Client: The site on my target, a bacterial DNA polymerase beta domain protein region, features a phenylalanine on a helix, next to a leucine. I have a minibinder of 81 residues for it.

Target: MQSTDKLLKTLQDFKQKHAQEYGLLEIGLFGSVARGELKESSDVDVVIRIERPDLFLLAGLKSELEEVLQCPVDIVTYRENMNPFLKRRIDKEALYA

Starting binder: QNRRADRRERNRLRRAVERVIDQFEDPRLKRENKEEAQRLFRLYLAAIRAGDPGSRRLVRRYARRARHFLEFATQELREEQ

Folding the sequences together gives this model.
């Protein structure tokens, strides 16, 4: 697995290239990758904000991110009404591209 | 090059996607996702028919996109309950 800094750079490039296509407002890393606890088998936890979330757009976004990162990706959409424990964790540890 | 196997897989995925969408309670969400699913599976079939190496990569990407949709849609149904 790539380093946290390299993953973040890849997300920065992805955001510049694809933001309009997906209505992507923010993209960041959280979880073990954001804490620097990288393991070969770990999924990369990604938090996003998009203008108009829909399930097919999310499916496409996940597929593209897995391709560019070359590892499994777990996507969470940031919402005001999301799980409050998860929201608090993301607010504290997310590294935004 | 097994276009028949690809069509069988596409048909299995299409049916699974339609079944999940039919479970949504919100009629607007149901309609919008049905329309998007129809577009995806039309493109998927066109890629199967084209058969060139670029189109074969698209077949795999469309299949993966359908599977990811099923993951997100199943999660959505769980949260509605």
């Amino acid at each position: 697995m790539q380093s946290t800094d390299k993953l973040l750079k890849t997300l920065q490039d992805f955001k510049q290239k694809h933001a309009q296509e997906y209505g992507l407002l923010e993209i960041g890393l959280f979880g073990s990758v954001a804490r620097g606890e990288l393991k070969e088998s770990s999924d990369v936890d990604v938090v996003i904000r998009i203008e108009r979330p829909d399930l097919f757009l999310l499916a496409g976004l996940k597929s593209e991110l897995e391709e560019v990162l070359q590892c499994p990706v777990d996507i969470v959409t940031y919402r005001e009404n999301m799980n409050p424990f998860l929201k608090r964790r993301i607010d504290k540890e997310a590294l935004y591209a | 090059q097994n276009r028949r196997a690809d069509r069988r897989e596409r048909n299995r995925l299409r049916r699974a996607v339609e079944r999940v969408i039919d479970q949504f309670e919100d009629p607007r969400l149901k309609r919008e996702n049905k329309e998007e699913a129809q577009r995806l599976f039309r493109l998927y079939l066109a890629a199967i028919r084209a058969g060139d190496p670029g189109s074969r990569r698209l077949v795999r990407r469309y299949a993966r996109r359908a599977r990811h949709f099923l993951e997100f849609a199943t999660q959505e149904l769980r949260e509605e309950q």

Consultant: The binder's second and third helices meet that target helix around Leu55 and Phe56. All structures and binding effects here are computed, not measured. Each binder mutant is compared with the baseline, the best design so far.

Client: What does Asp52Thr do? Asp52 sits in a binder loop, with no steady target contact.

Consultant: It is predicted to impair binding, and the complex becomes uncertain. Contacts don't explain this, so the baseline stays without a clear lesson.

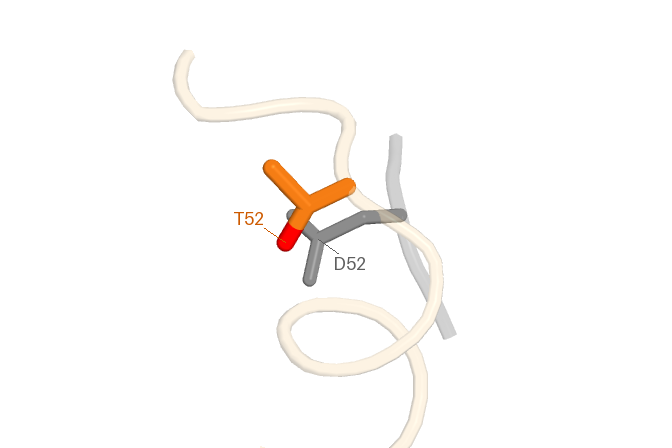
Asp52Thr, with no target residue near enough to draw; close-ups show old side chains gray, new ones orange and target residues blue. Each close-up shows one of several predicted models, with close polar atoms joined by dashes; the text follows the consensus of the predictions, so the two can differ.

Client: And Phe69Tyr + Glu76Pro, in the third helix? Phe69 rests on the target's Leu55 and Phe56, while Glu76 has no lasting partner.

Consultant: A large predicted loss, with no reliable placement. The hydroxyl may suit that greasy patch poorly, or proline may disrupt the helix.

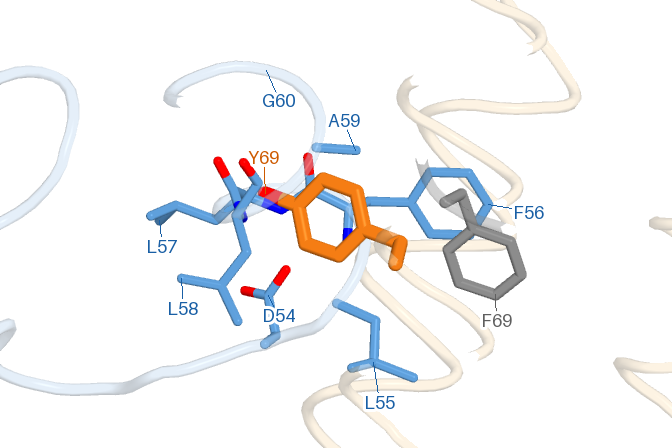
Phe69Tyr beside target residues Asp54 to Gly60.

Client: Take Val17Thr + Phe24Tyr. Val17, in the first helix, grazes the target's Phe56; the loop residue Phe24 lies against its Leu55.

Consultant: Together they are expected to hurt badly, leaving the binder's position unresolved. Both add polarity to hydrophobic positions, and either could be responsible.

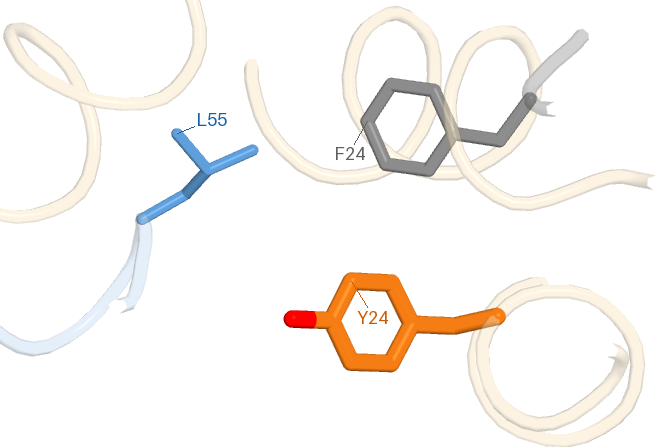
Phe24Tyr near the target's Leu55.

Client: What about Ala73Ser? That third-helix alanine just brushes the target's Leu55.

Consultant: The predicted loss is large, and no dependable complex emerges. Perhaps even an added hydroxyl is awkward in this nonpolar spot.

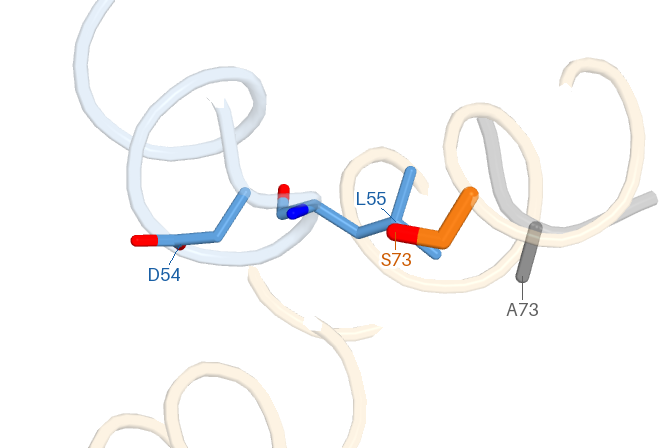
Ala73Ser with the target's Asp54 and Leu55.

Client: Suppose Phe24Val alone replaces the ring lying on the target's Leu55.

Consultant: That is predicted to impair binding severely, with no settled docking. Valine is hydrophobic too, so the ring's size or shape probably matters.

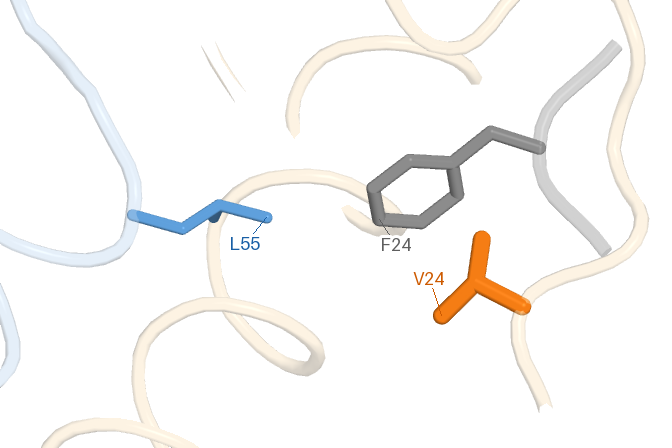
Phe24Val near the target's Leu55.

Client: How about Glu36Arg + Phe72Tyr? Glu36, in the second helix, touches the target's Phe56, and Phe72, in the third, covers its Leu58, Ala59 and Lys62.

Consultant: The pair is expected to hurt. Tyr72 keeps those contacts. Arg36 still touches Phe56 and forms a salt bridge to the target's Asp54, but approaches its Arg52, which also pairs with the binder's Glu32. Repulsion between the arginines or the new hydroxyl might outweigh the bridges.

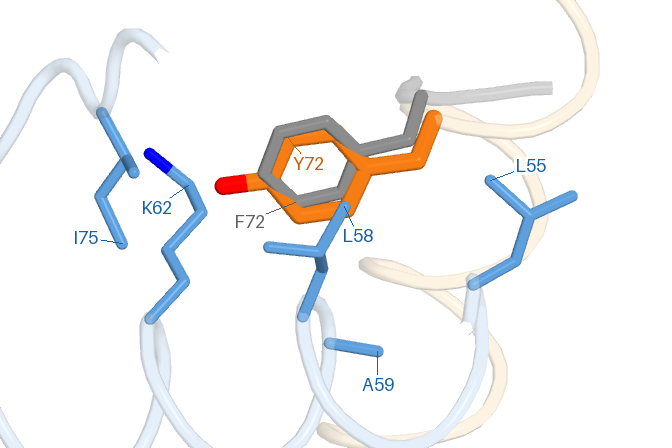
Phe72Tyr among the target's Leu55, Leu58, Ala59, Lys62 and Ile75.

Client: Consider Ala37Arg + Arg65Phe + Glu71Ala + Ala73Met. On the target, Ala37 meets Phe56 and Arg65 lies over Ala59 and Gly60, while Glu71 skims Lys62 and Ala73 skims Leu55.

Consultant: A large loss is predicted, without a credible bound arrangement. Replacing small alanines with long side chains may crowd the interface, though no mutation is isolated.

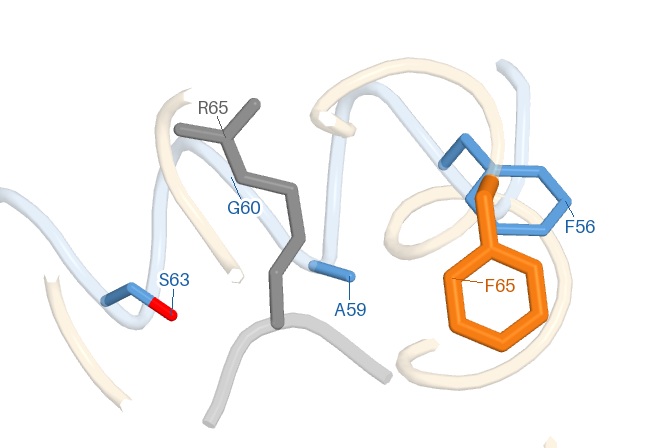
Arg65Phe with the target's Phe56, Ala59, Gly60 and Ser63.

Client: What if Phe24Arg puts a charge where the ring meets the target's Leu55?

Consultant: Expect it to hurt greatly; the binder finds no clear seat. Like valine and tyrosine, arginine may not reproduce phenylalanine's nonpolar fit, whether against the target or within the binder.

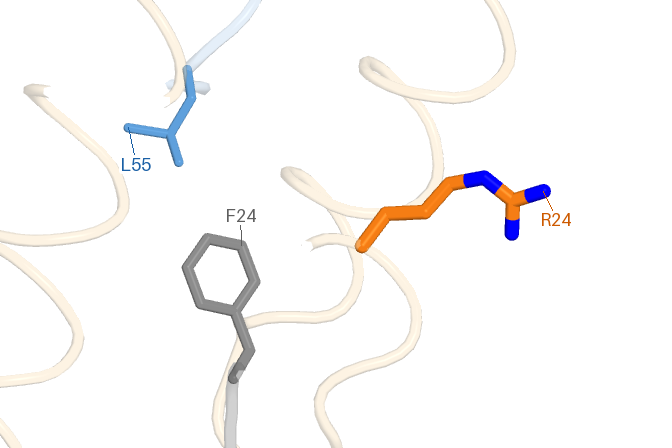
Phe24Arg near the target's Leu55.

Client: And His68Trp? This third-helix histidine sits against the target's Ala59, Lys62 and Ser63 and hydrogen-bonds to its Glu66.

Consultant: It is predicted to impair binding sharply, and its placement is unreliable. The larger ring probably cannot match histidine's fit and hydrogen-bond geometry.

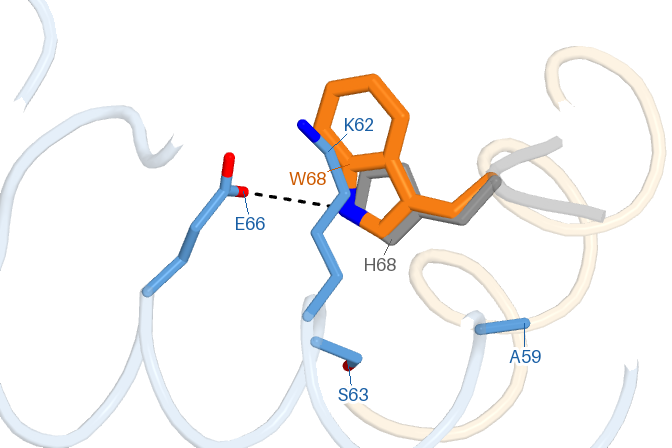
His68Trp with the target's Ala59, Lys62, Ser63 and Glu66.

Client: Arg65Asp reverses the charge of the third-helix residue lying over the target's Ala59 and Gly60. How does it fare?

Consultant: It brings a large predicted gain and becomes the baseline. Asp65 hydrogen-bonds to the target's Ser63. The binder's Arg61 trades its salt bridge with the target's Glu67 for a hydrogen bond to the Gly60 backbone. Binder Arg57 now pairs with target Glu64, and binder Asn33 reaches target Phe56. A short acid plausibly fits this flat surface and helps organize the neighbouring arginines.

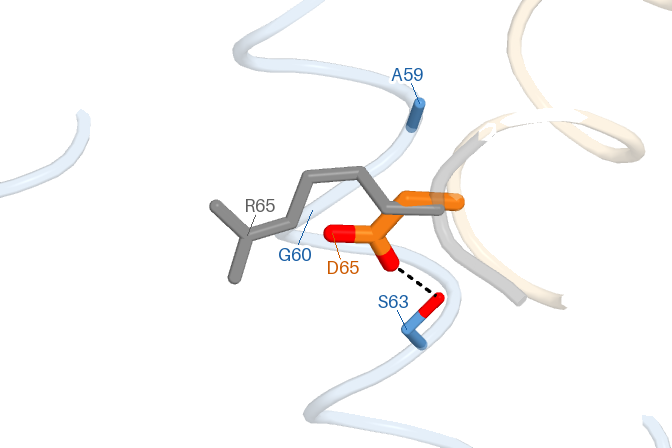
Arg65Asp with the target's Ala59, Gly60 and Ser63.

Client: From there, Glu36Gln + Arg64Lys? Glu36 leans on the target's Phe56, and Arg64, in the third helix, only grazes its Ser63, Glu66 and Glu67.

Consultant: This mutant is predicted to improve binding, so both mutations carry forward. Gln36 stays on Phe56, while Lys64 settles against Ser63 and forms a salt bridge with Glu66. That bridge, or removing a charge beside the aromatic ring, could account for it.

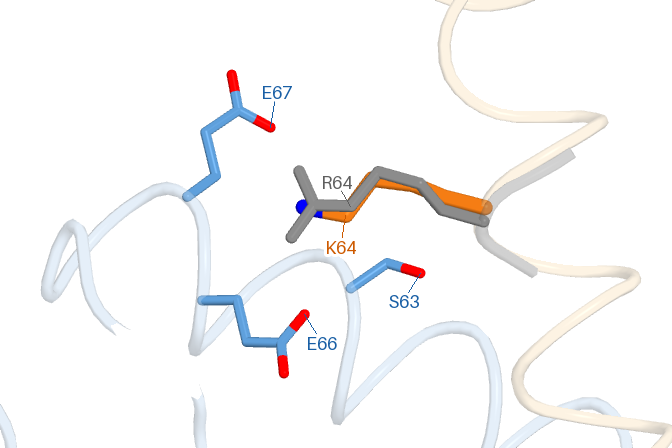
Arg64Lys with the target's Ser63, Glu66 and Glu67.

Client: Ala73 still makes only glancing contact with the target's Leu55. What does Ala73Leu do?

Consultant: It gives a large predicted loss. Leu73 does press on Leu55, but the binder's Phe24 loses that contact, and its Ile21 and Gln36 leave the target's Phe56. New contacts from binder Gln36, Arg39 and Leu43 apparently don't compensate. With the serine result, this suggests a snug space best filled by alanine.

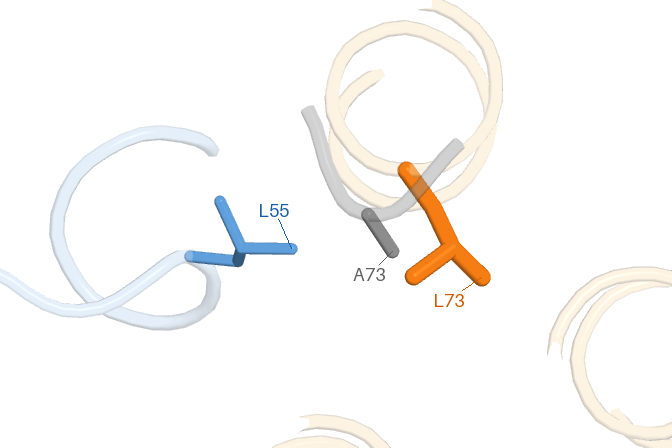
Ala73Leu near the target's Leu55.

Client: How about Arg57Lys + Asp65Thr? Arg57, in the third helix, forms salt bridges with the target's Glu64 and Glu67; Asp65 bonds to its Ser63.

Consultant: They are expected to hurt considerably. Thr65 keeps the hydrogen bond and touches the target's Ala59, but Lys57 scarcely reaches Glu67, and the binder's Arg61 loses its backbone bond. The Ser63 bond alone seems insufficient without the surrounding charge network.

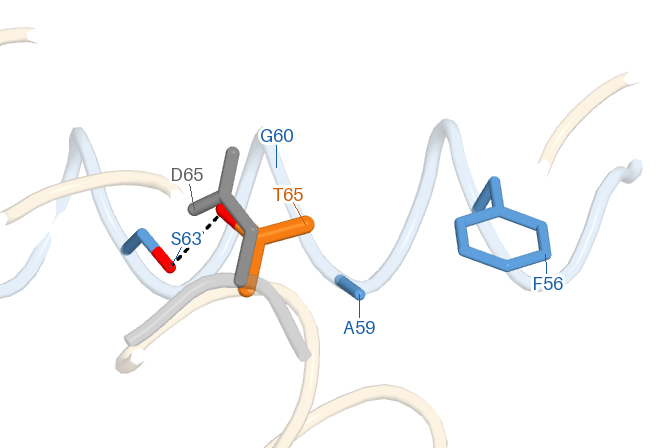
Asp65Thr with the target's Phe56, Ala59, Gly60 and Ser63.

Client: And His68Arg + Glu71Gln? His68 now hydrogen-bonds to the target's Ser63 and Glu66, and Glu71 lightly touches its Lys62.

Consultant: The prediction is a large loss, with no trustworthy complex. Both make the binder more positive near Lys62, which may be unfavorable, and arginine lacks histidine's compact shape.

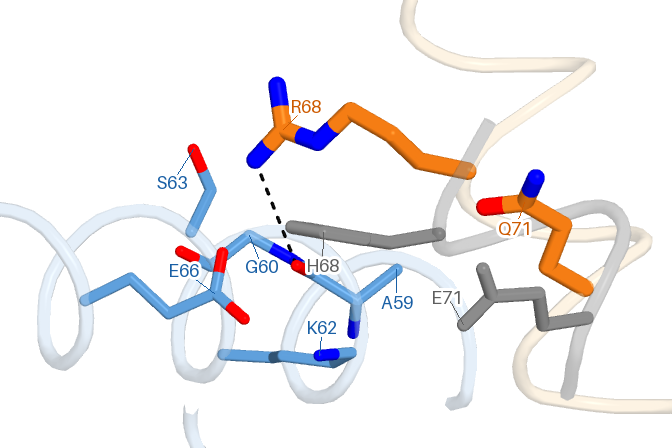
His68Arg + Glu71Gln with the target's Ala59, Gly60, Lys62, Ser63 and Glu66.

Client: Take Asn33Ser + Arg57Asp. Asn33, in the second helix, contacts the target's Phe56, and Arg57 pairs with its Glu64 and Glu67.

Consultant: Binding is predicted to be greatly impaired. Ser33 hardly reaches Phe56, and Asp57 has no steady partner. Losing salt bridges is a likely contributor, as with Lys57, but neither mutant isolates that position.

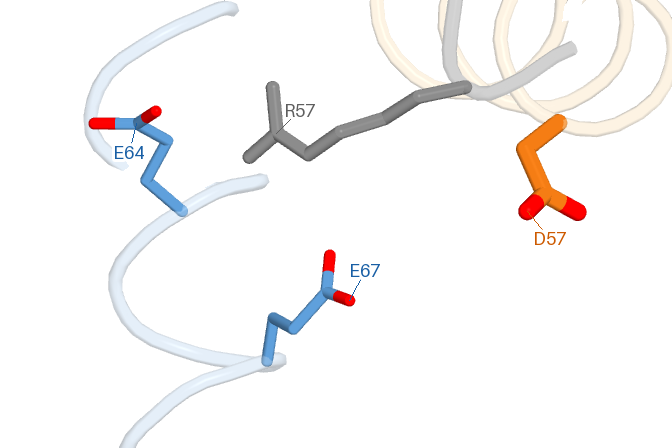
Arg57Asp with the target's Glu64 and Glu67.

Client: What of Gln75Glu, at a third-helix position with no stable target contact?

Consultant: Predicted binding is essentially unchanged, so the baseline stands. Glu75 finds no partner either, which probably explains the indifference.

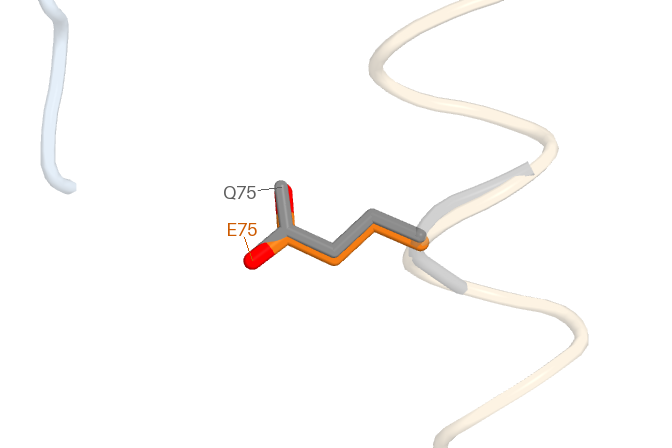
Gln75Glu, with no target residue close enough to draw.

Client: Consider Glu18Asp + Asn33Ile + Lys34Arg + Gln38Ala, in the first and second helices. Only Asn33 steadily touches the target, at Phe56.

Consultant: The set is expected to help and becomes the baseline. Ile33 lies on the target's Leu55, while the other new residues stay clear. Binder Gln36 shifts from Phe56 to the target's Asp54 and Leu55 backbone, and binder Arg39 meets Phe56. The binder's Ile21 and Phe24 lose their contacts. Isoleucine against leucine is an attractive explanation, but the credit belongs to the set.

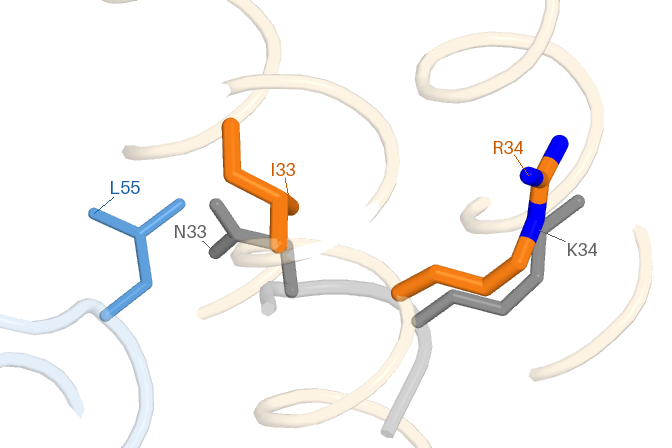
Asn33Ile + Lys34Arg near the target's Leu55.

Client: What about Gln36Leu + Arg39Gly + Lys64Ala + His68Lys? On the target, Gln36 bonds to the Leu55 backbone, Arg39 rests on Phe56, and Lys64 and His68 both engage Ser63 and Glu66.

Consultant: A large predicted loss follows, and the docking is uncertain. Leucine and alanine cannot make the old polar bonds, and glycine may loosen the helix; their shares are unknown.

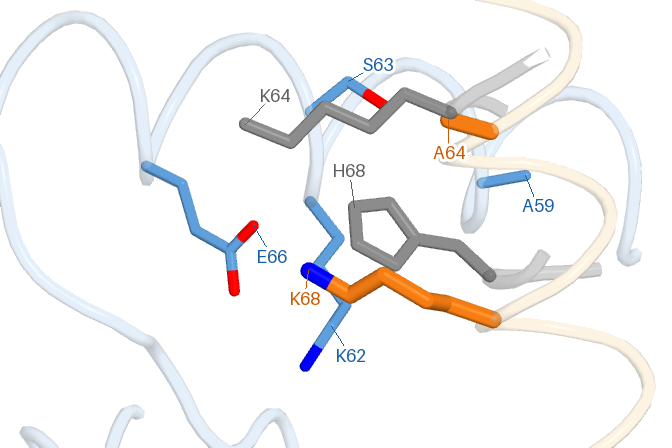
His68Lys + Lys64Ala with the target's Ala59, Lys62, Ser63 and Glu66.

Client: And Gln36Ser + Arg39Gly + Lys64Asn + His68Asn, replacing those same contacts with the target's Leu55, Phe56, Ser63 and Glu66?

Consultant: These are predicted to impair binding. Ser36 hydrogen-bonds to the target's Asp54 and Phe56 backbone, both asparagines to its Ser63, and Asn68 to its Ala59 backbone. However, Gly39 hardly meets Phe56, the bonds to Glu66 vanish, and binder Glu71 loses its salt bridge to target Lys62. The new hydrogen bonds seemingly cannot replace the lost packing and charge pairs.

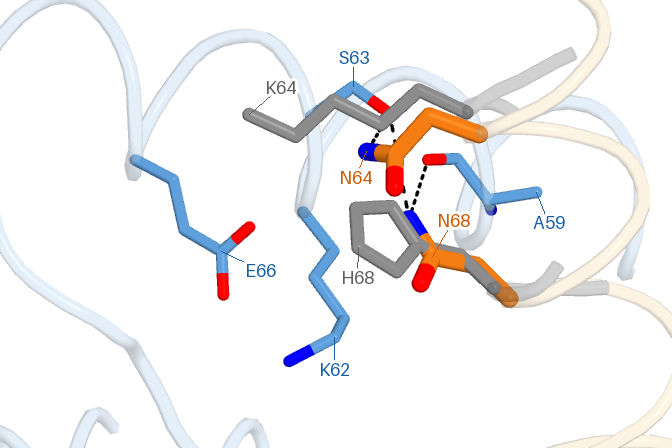
His68Asn + Lys64Asn with the target's Ala59, Lys62, Ser63 and Glu66.

Client: Which design comes out best overall?

Consultant: The one carrying Glu18Asp + Asn33Ile + Lys34Arg + Glu36Gln + Gln38Ala + Arg64Lys + Arg65Asp, with a confidently modelled interface and a large predicted gain over the start.

Final binder: QNRRADRRERNRLRRAVDRVIDQFEDPRLKREIREQAARLFRLYLAAIRAGDPGSRRLVRRYAKDARHFLEFATQELREEQ

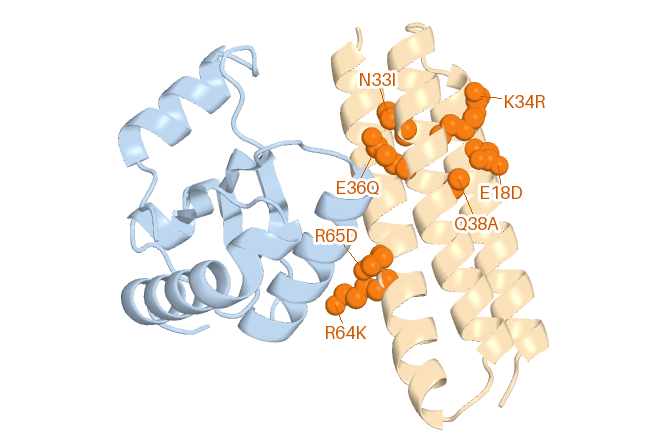
The final complex, target pale blue and binder pale orange, with side chains that differ from the start as orange spheres.

Client: So what does this target want from a binder?

Consultant: The predictions favor hydrophobic cover for its Leu55 and Phe56, supplied by the binder's Ile33, Leu40, Leu43 and Phe69, with Phe72 extending toward the target's Leu58 and Ile75. Binder Gln36 adds a backbone hydrogen bond there, and Arg39 lies on Phe56.

Further along, they favor a short acid at binder position 65 facing the target's Ser63, and histidine at 68 reaching its Glu66. Complementary charges line the rim: binder Arg61 and Lys64 meet target Glu64 and Glu66, while binder Glu71, Glu76 and Glu79 meet target Lys62 and Arg79.

They disfavor replacing the binder's Ala73, putting bulk at 68, or changing Phe24, at least while it touches the target. Mutants that replace binder Arg57 or Arg39 also lose predicted binding, though always alongside other mutations. Added contacts are not enough when they displace a good existing fit.